# Side-chain chemistry at an antibody interface with a bacterial Ig-fold domain

A protein surface crowded with lysine and arginine poses a problem of charge and fit, because its long, flexible side chains give up water when bound and need compensating partners. The site studied here, on a bacterial exo-beta-D-glucosaminidase Ig-fold domain-containing protein, mixed such residues with a glutamate and scattered hydrophobic groups. The binder was an antibody Fv. All structures and binding outcomes were computed, and none was measured.

Target sequence: MKHSRLKSSYKMKIANGRCLVDVVLKNTSRLIAFFNQLQFLNAEMQPVRPSFYTDNFFSLMPGEVKTVTIETAERNLAGGLILRIKGWNVETVTRKLK

Starting Fv: VH: QVQLQESGGGLVQPRGSLKLSCAASGFTFSDHSMNWVRQAPGKGLEWVARILNKEDNYATYYADSVRDRFTISRDDSQSMLYLQMNNLKTEDTGIYYCVRENNYDQLDYWGQGTTLTVSS VL: DIQLTQSPSSLAVSAGEKVTMNCKSSQNSLNSDDPGDPVAWYRQKPGQSPKLLIYWDDTRDSGVPDRFTGSGSGTDFTLTISSVQAEDLAVYYCKQRDEKDTFGGGTKLEIK

Folding the sequences together gives this model.
């Protein structure tokens, strides 16, 4: 299966004991990027709970740009907060948020 | 204990072909994306190709310098990684490393390398 | 495609001295506040295969001594060795992935 290409960026804001991350995703390919999941993980690569997503498990048309806001408790930054972007036909990416 | 053993390097004339192999052991090969990285004599590192794991349907990526000439492949049943190299050029000369990718998308284990020399 | 520019290309220091080396990315981001894609650092001792030292800009790989520190974001990244040891003689490479992997040209560290 041919893979689509997602370009991503993020901005993190901490206020009132909450961590808010705006993730911008762009499908820079000519293929649909199917069923993309964003997920917060801790340093042990386990899901961070609770975490609240404005959208998830979505597909992106060629050239489409989407912003997703993810919220969790500020305490979850301790030890590292990891964003994983995973989809059916895109390469999985992990990155440490800072 | 993780091990990666490259083989198949040698002396080849320009426009020739050669296939490199990498035997992997000590980990679940099918769970890992795999890469080839090369190093020309006295030069820096150059990433060549990547093949994703079984979960990601073995998708492949190539550096522009090798696209359409090189084919990365894998055989999970034998824990083998391959690089088929066609239409070889003198600039392809170097050490070729088999490289494992960990769960953090990092190139975390490197083989000892096998040497390719392309010369007339 | 990304280009990574490392500086200096080489340097020589005495054991116990602090060393800082730089990696600058040509990467364009989707917005000006983006920290950029993560950078990793590799060490290649003479005659050896590269070894991962730092990933996600500032996280040490297992077994890497704490004298190695990664820092930076956006387009400017650094590797610092706080007290250089004789065994740190090597070439150091930064790497960044944006679909393709790109390595910097390397910084050669020599011990006087």
């Amino acid at each position: 299966m041919k893979h689509s290409r997602l370009k991503s960026s993020y901005k993190m804001k901490i206020a009132n004991g909450r961590c808010l991350v705006d993730v911008v995703l762009k499908n820079t390919s000519r293929l649909i990027a199917f069923f993309n999941q964003l997920q917060f993980l801790n340093a042990e690569m386990q899901p961070v709970r609770p975490s609240f997503y404005t959208d998830n498990f979505f597909s992106l048309m060629p050239g489409e740009v989407k912003t997703v806001t993810i919220e969790t408790a500020e305490r979850n930054l301790a030890g590292g907060l990891i964003l994983r972007i995973k989809g059916w036909n895109v390469e999985t990416v992990t990155r440490k948020l800072k | 204990q993780v091990q990666l053993q490259e083989s198949g390097g040698g002396l080849v004339q320009p426009r020739g072909s050669l296939k490199l192999s990498c035997a992997a052991s000590g980990f679940t090969f099918s769970d890992h994306s795999m890469n080839w990285v090369r190093q020309a004599p006295g030069k820096g590192l150059e990433w060549v190709a990547r093949i994703l794991n079984k979960e990601d349907n073995y998708a492949t990526y190539y550096a522009d310098s090798v696209r359409d000439r090189f084919t990365i492949s894998r055989d999970d049943s034998q824990s083998m990684l391959y690089l088929q190299m066609n239409n070889l050029k003198t600039e392809d000369t170097g050490i070729y490393y088999c490289v494992r990718e960990n769960n953090y998308d990092q190139l975390d284990y490197w083989g000892q390398g096998t040497t390719l020399t392309v010369s007339s | 495609d990304i280009q990574l520019t490392q500086s200096p290309s080489s340097l020589a220091v005495s054991a116990g001295e602090k060393v800082t080396m730089n990696c600058k990315s040509s990467q364009n981001s989707l917005n000006s506040d983006d920290p950029g894609d993560p950078v990793a650092w590799y060490r290649q001792k003479p005659g050896q295969s590269p070894k991962l030292l730092i990933y996600w800009d500032d996280t040490r790989d297992s077994g890497v001594p704490d004298r190695f520190t990664g820092s930076g974001s956006g387009t400017d990244f650094t590797l610092t060795i706080s007290s250089v040891q004789a065994e740190d003689l090597a070439v150091y490479y930064c790497k960044q992935r944006d679909e393709k992997d790109t390595f910097g040209g390397g910084t050669k560290l020599e011990i006087k």

Residues were numbered sequentially along each chain, not by an antibody scheme. Each variant was made from the running best, initially the starting Fv, and compared with it.

## Light-chain D34R and E99L

These mutations replaced CDR-L1 D34, which lay against target S9 and paired with target R95, and CDR-L3 E99, which paired with target R5. With both in place, the target was predicted to be engaged far worse than by the running best. No reliable binding mode emerged. Removing acids and adding a cation beside target arginines probably spoiled the charge match, although neither mutation was isolated.

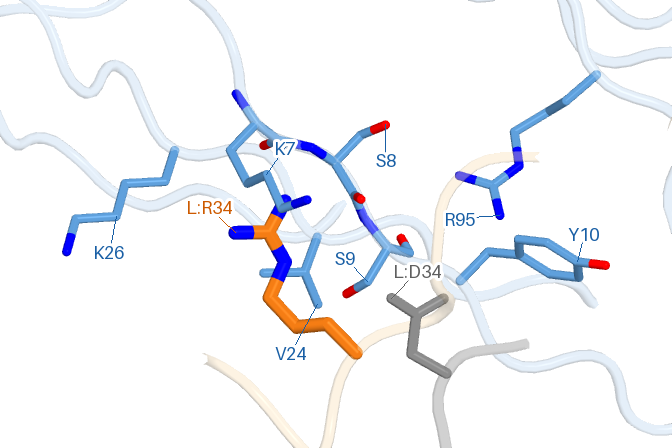
Light-chain D34R laid onto the earlier pose near target S9 and R95, with the old side chain gray, the new one orange and target residues blue. Here and below, any dashes link polar atoms that lie close in one sampled model; only those that persist from model to model count as bonds in the text.

## Light-chain D37R

D37, in CDR-L1, formed a salt bridge with target R95. What D37R produced was far weaker predicted binding. The Fv could not be placed with confidence, plausibly because the new arginine and R95 repelled each other.

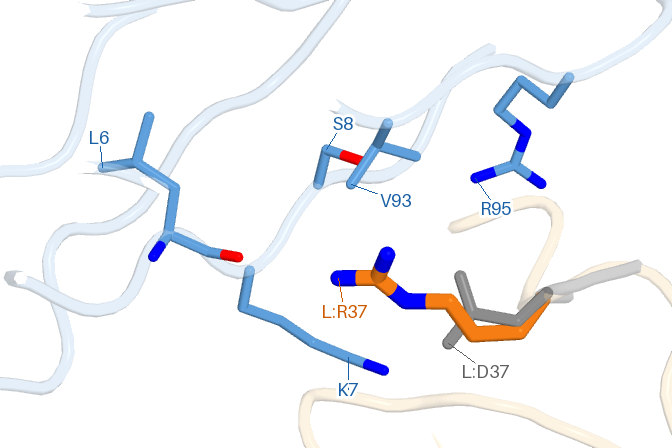
Light-chain D37R laid onto the earlier pose near target K7 and R95.

## Light-chain R97G

R97, in CDR-L3, formed a salt bridge with target E91. Once R97G was introduced, the Fv became a weaker binder in the model. Glycine made no consistent contact and the pose changed, suggesting that the ion pair had helped orient the Fv.

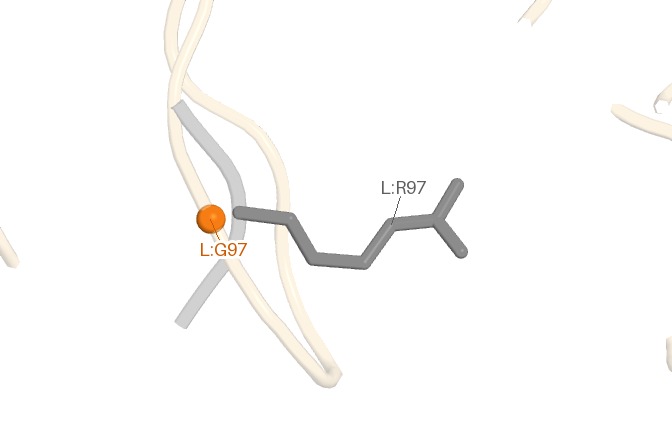
Light-chain R97G, with the earlier binder laid onto the new pose and no target residue close enough to draw.

## Light-chain D33E

D33, in CDR-L1, rested against target K11 and paired with its charge. With D33E in place, the target was predicted to be engaged about as well as by the running best, which was retained. Glutamate preserved both interactions, the flexible lysine presumably accommodating the extra methylene.

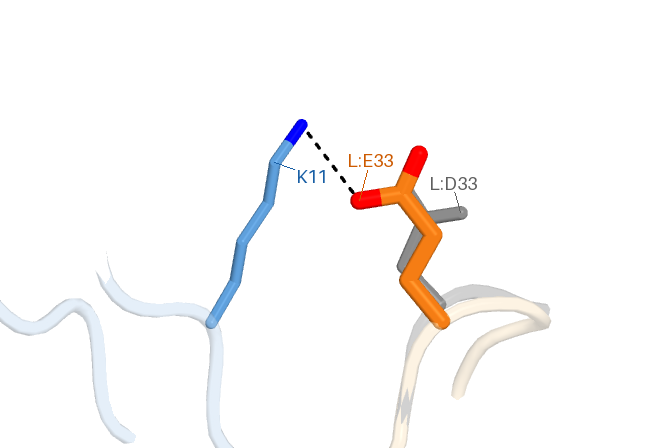
Light-chain D33E beside target K11.

## Light-chain D58W and D98T

CDR-L2 D58 formed a salt bridge with target K96, and CDR-L3 D98 did so with target R5 and K7. Together, D58W and D98T produced far weaker predicted binding. No dependable complex was obtained. Lost charge pairing or tryptophan's bulk could have been responsible, and the mutations' shares were unresolved.

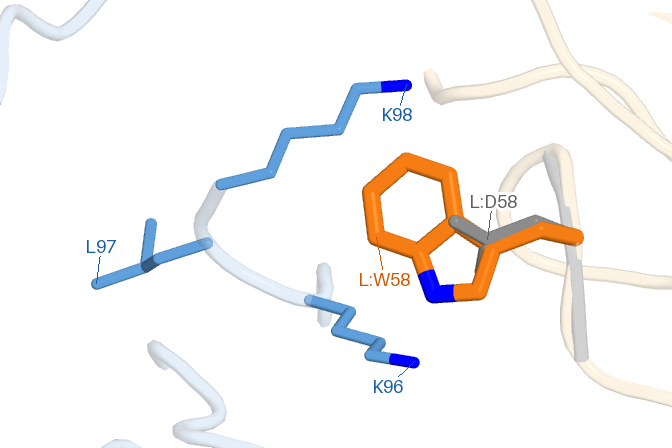
Light-chain D58W laid onto the earlier pose near target K96 and K98.

## Heavy-chain N103L and light-chain P35W

N103, in CDR-H3, only grazed target M45 and T94, while P35, in CDR-L1, sat against target Y10. Once both were mutated, the Fv became a weaker predicted binder. Leucine merely brushed M45, and tryptophan left Y10 for a marginal contact with target S9. Light-chain L30 lost part of its packing, while heavy-chain D56 gained a hydrogen bond to target T92. The indole may have displaced CDR-L1, but an effect of N103L could not be excluded.

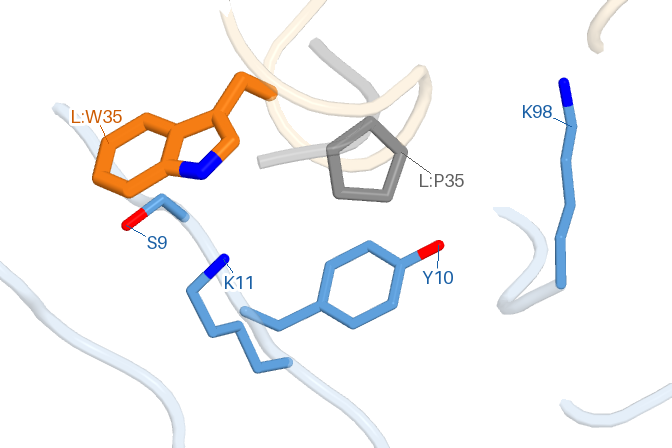
Light-chain P35W near target S9, Y10 and K11.

## Light-chain P38E and D98W

P38, in CDR-L1, lay against target R95, and D98 paired with target R5 and K7. With P38E and D98W in place, modelled engagement was far worse than by the running best. No credible pose remained. Releasing the proline's backbone constraint or crowding the basic pair with an indole might each have contributed.

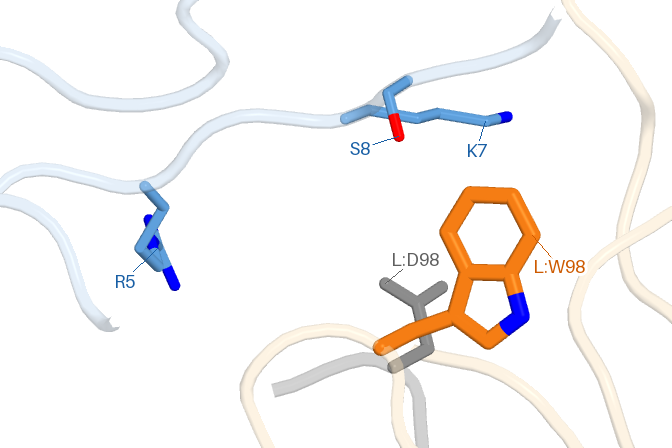
Light-chain D98W near target R5 and K7.

## Heavy-chain L52Y

L52, in CDR-H2, made van der Waals contact with target E91. The result of L52Y was far weaker computed binding. The placement of the Fv became uncertain, perhaps because the larger, rigid ring crowded the space around E91.

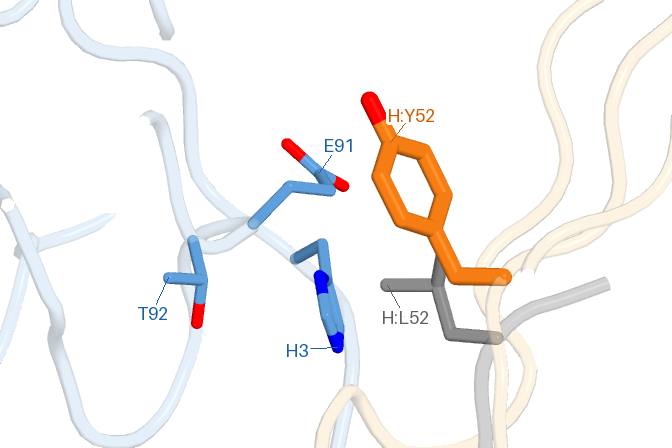
Heavy-chain L52Y near target H3, E91 and T92.

## Heavy-chain R50Y

R50, in CDR-H2, formed a salt bridge with target E91. Once R50Y was introduced, the Fv became a far weaker predicted binder. It adopted another pose, with tyrosine making no lasting contact. A neutral ring presumably could not replace the positive charge, particularly with the like-charged heavy-chain E101 close to E91.

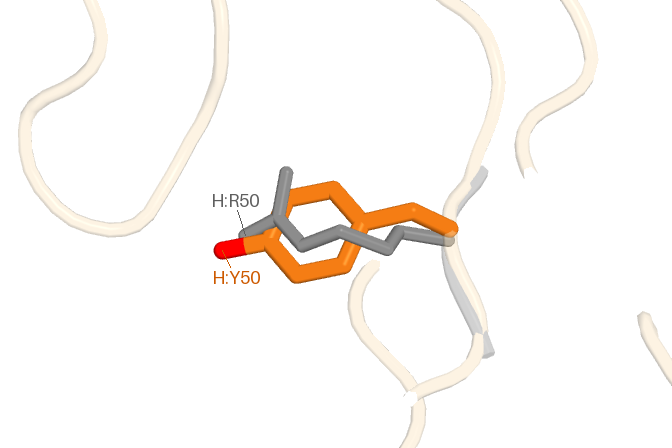
Heavy-chain R50Y, with the earlier binder laid onto the new pose and no target residue within drawing range.

## Light-chain S29P and L30D

In CDR-L1, S29 had no persistent target contact, whereas L30 lay across target K7, S8, S9, V24 and K26. With S29P and L30D in place, the target was predicted to be engaged better, and this variant became the running best.

Neither new residue touched the target consistently. Heavy-chain D56 gained a hydrogen bond to target T92, while light-chain D34 and P38 lost their contacts with target R95. These changes did not readily explain the gain. Proline may have stiffened the loop, or aspartate may have suited the basic surroundings at longer range.

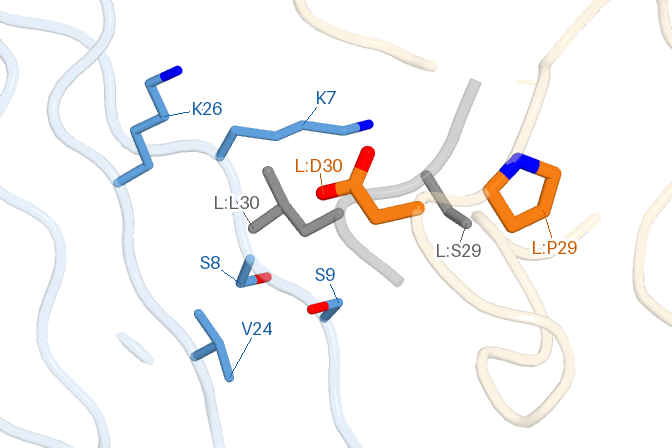
Light-chain S29P and L30D near target K7, S9, V24 and K26.

## Light-chain W56L

W56, in CDR-L2, lay against target I82, R95 and K96. What W56L produced was far weaker predicted binding. The model found no trustworthy pose. Leucine was probably too small to replace an indole spanning both the isoleucine and the neighbouring basic residues.

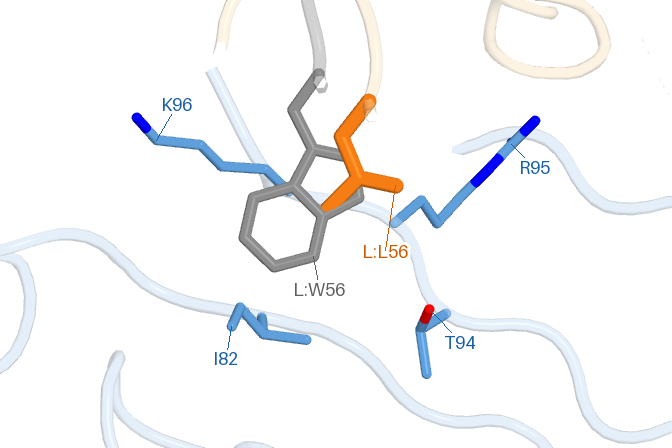
Light-chain W56L near target I82, R95 and K96.

## Light-chain P35L

P35 rested against target Y10. Once P35L was introduced, the Fv became a far weaker binder in the model. Leucine still reached Y10, but contacts disappeared between heavy-chain D56 and target H3, light-chain W56 and target R95, and light-chain G72 and target K98. Such scattered losses suggested that the longer side chain had shifted the Fv.

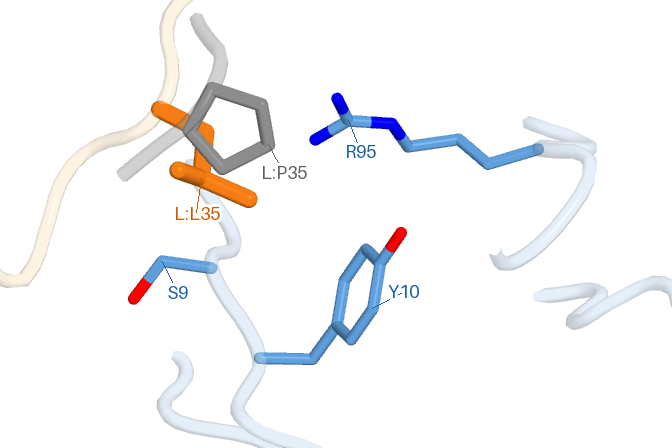
Light-chain P35L near target S9, Y10 and R95, with the earlier binder laid onto the new pose.

## Heavy-chain D105Q

D105, in CDR-H3, touched target V93 and hydrogen-bonded to the backbone and side chain of target T94. With D105Q in place, predicted engagement was better, and the mutation was carried forward. Glutamine kept these interactions and also reached target T92. A longer, neutral amide, able to donate and accept hydrogen bonds, probably suited this uncharged stretch and cost less to desolvate.

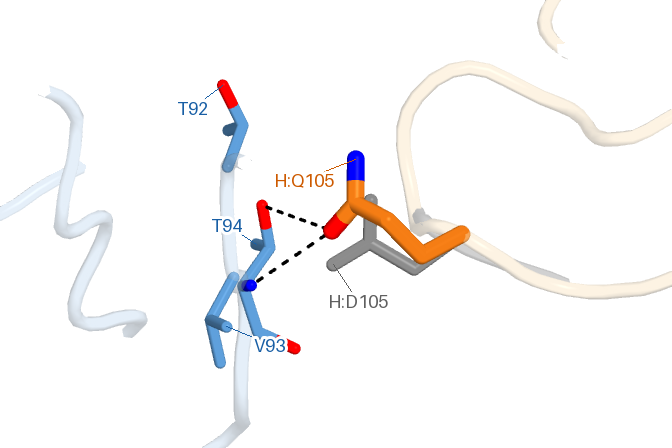
Heavy-chain D105Q beside target T92, V93 and T94.

## Light-chain D58Y

D58 formed a salt bridge with target K96. D58Y produced far weaker computed binding. Tyrosine found no stable contact, and neighbouring light-chain interactions failed too: W56 with the backbone of target T94, D57 with target K98, and T59 with K96. As with the earlier variant containing D58W, a bulky neutral ring seemed a poor substitute for an acid that helped seat CDR-L2.

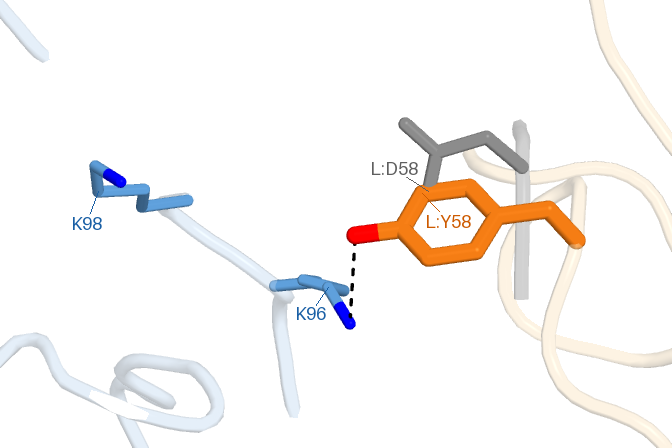
Light-chain D58Y near target K96 and K98.

## Heavy-chain N57H and Y104R

In the running best, CDR-H2 N57 hydrogen-bonded to the backbone of target W88, and CDR-H3 Y104 lay against target M45. Once N57H and Y104R were introduced, the Fv became a tighter predicted binder, and both were kept.

Histidine preserved the W88 bond and added contact with target M1 and H3. Arginine stayed against M45, hydrogen-bonded to the backbone of target A43, and bonded to target T94 through its own backbone. Heavy-chain D56 lost its bond to target T92. Extending contacts while retaining the old ones plausibly helped, though neither mutation could be credited alone.

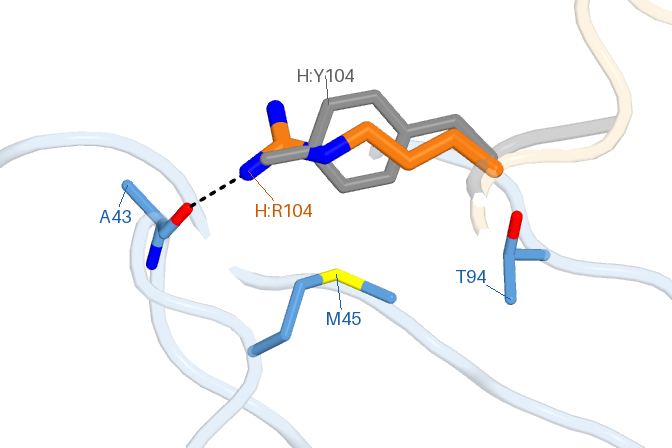
Heavy-chain Y104R near target A43, M45 and T94.

## Heavy-chain R50L

R50 still paired with target E91. With R50L in place, the target was predicted to be engaged worse than by the running best. The pose changed, leaving leucine in glancing contact with target R30. That both aromatic and aliphatic replacements altered the pose pointed to the importance of the charge.

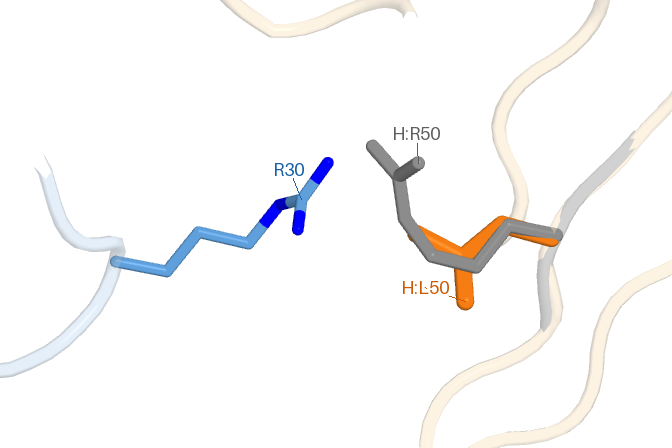
Heavy-chain R50L near target R30, with the earlier binder laid onto the new pose.

## Light-chain D37Y

D37 still formed its salt bridge with target R95. What D37Y produced was essentially unaltered predicted binding, and it was not adopted. Tyrosine only skimmed target K7 and R95, while light-chain D34 gained contact with target S9. The salt bridge thus appeared dispensable in this background, suggesting that D37R had suffered mainly from its positive charge.

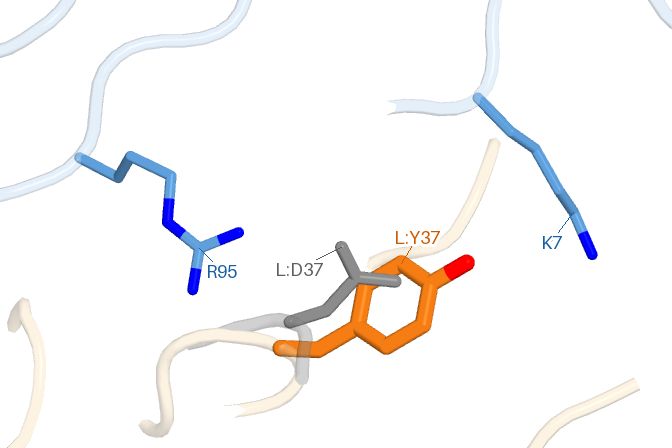
Light-chain D37Y near target K7 and R95.

## Light-chain P35V and D98Y

P35 lay against target Y10, and D98 paired with target R5 and K7. Once P35V and D98Y were introduced, the Fv was predicted to be neither an appreciably tighter nor a weaker binder, so the running best stood.

Valine kept the Y10 contact and added a backbone-to-backbone hydrogen bond, which proline could not donate. Tyrosine lay against R5 and K7 and hydrogen-bonded to R5 and target T28. Light-chain D34 gained packing and a hydrogen bond with target S9, while heavy-chain H57 lost contact with target H3. Compact valine may have fitted where leucine and tryptophan had not, and tyrosine may have offset the lost ion pairs, though opposing effects could also have cancelled.

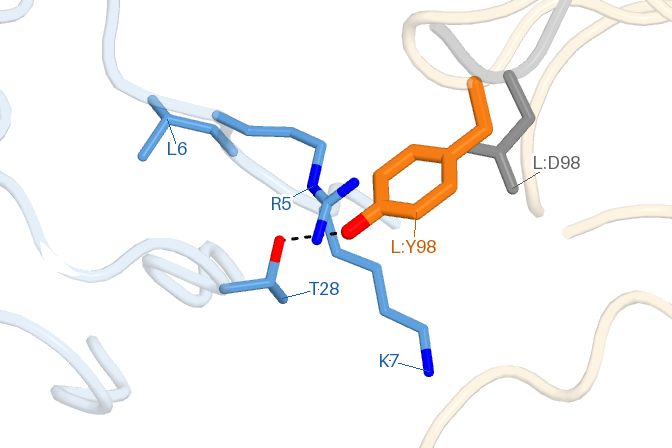
Light-chain D98Y near target R5, K7 and T28.

## The resulting design and the preferences of the site

The best design carried light-chain S29P and L30D with heavy-chain N57H, Y104R and D105Q. It was predicted to bind far better than the starting Fv, through a confidently modelled interface.

Final Fv: VH: QVQLQESGGGLVQPRGSLKLSCAASGFTFSDHSMNWVRQAPGKGLEWVARILNKEDHYATYYADSVRDRFTISRDDSQSMLYLQMNNLKTEDTGIYYCVRENNRQQLDYWGQGTTLTVSS VL: DIQLTQSPSSLAVSAGEKVTMNCKSSQNPDNSDDPGDPVAWYRQKPGQSPKLLIYWDDTRDSGVPDRFTGSGSGTDFTLTISSVQAEDLAVYYCKQRDEKDTFGGGTKLEIK

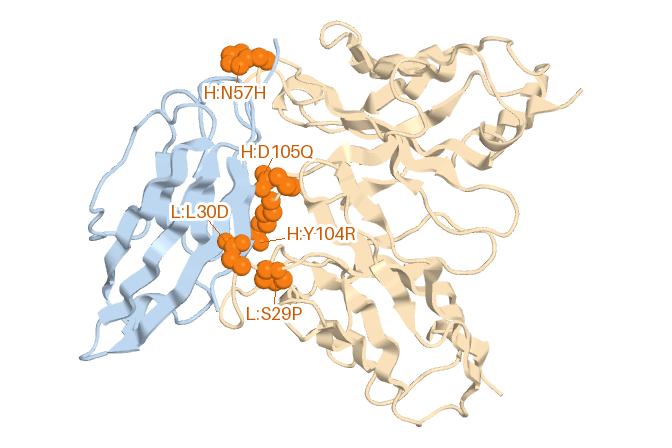
The final complex, with the target pale blue, the binder pale orange and side chains differing from the start shown as orange spheres.

The predictions favored positive charge at heavy-chain 50 and light-chain 97 around target E91, with leucine rather than tyrosine at heavy-chain 52. Around target I82, R95 and K96, they favored tryptophan at light-chain 56 and an acid at light-chain 58. Target T92 to T94 was better served by glutamine than aspartate at heavy-chain 105, and target Y10 by a compact residue at light-chain 35. Light-chain P29 with D30, and heavy-chain H57 with R104, were supported only as pairs.

Not every acid was required, since light-chain 37 tolerated tyrosine, as did light-chain 98 alongside P35V. The changes to avoid, by these predictions, were adding positive charge beside target R95, removing it around target E91, shrinking light-chain W56, and placing bulkier side chains at heavy-chain 52 or light-chain 35 and 58.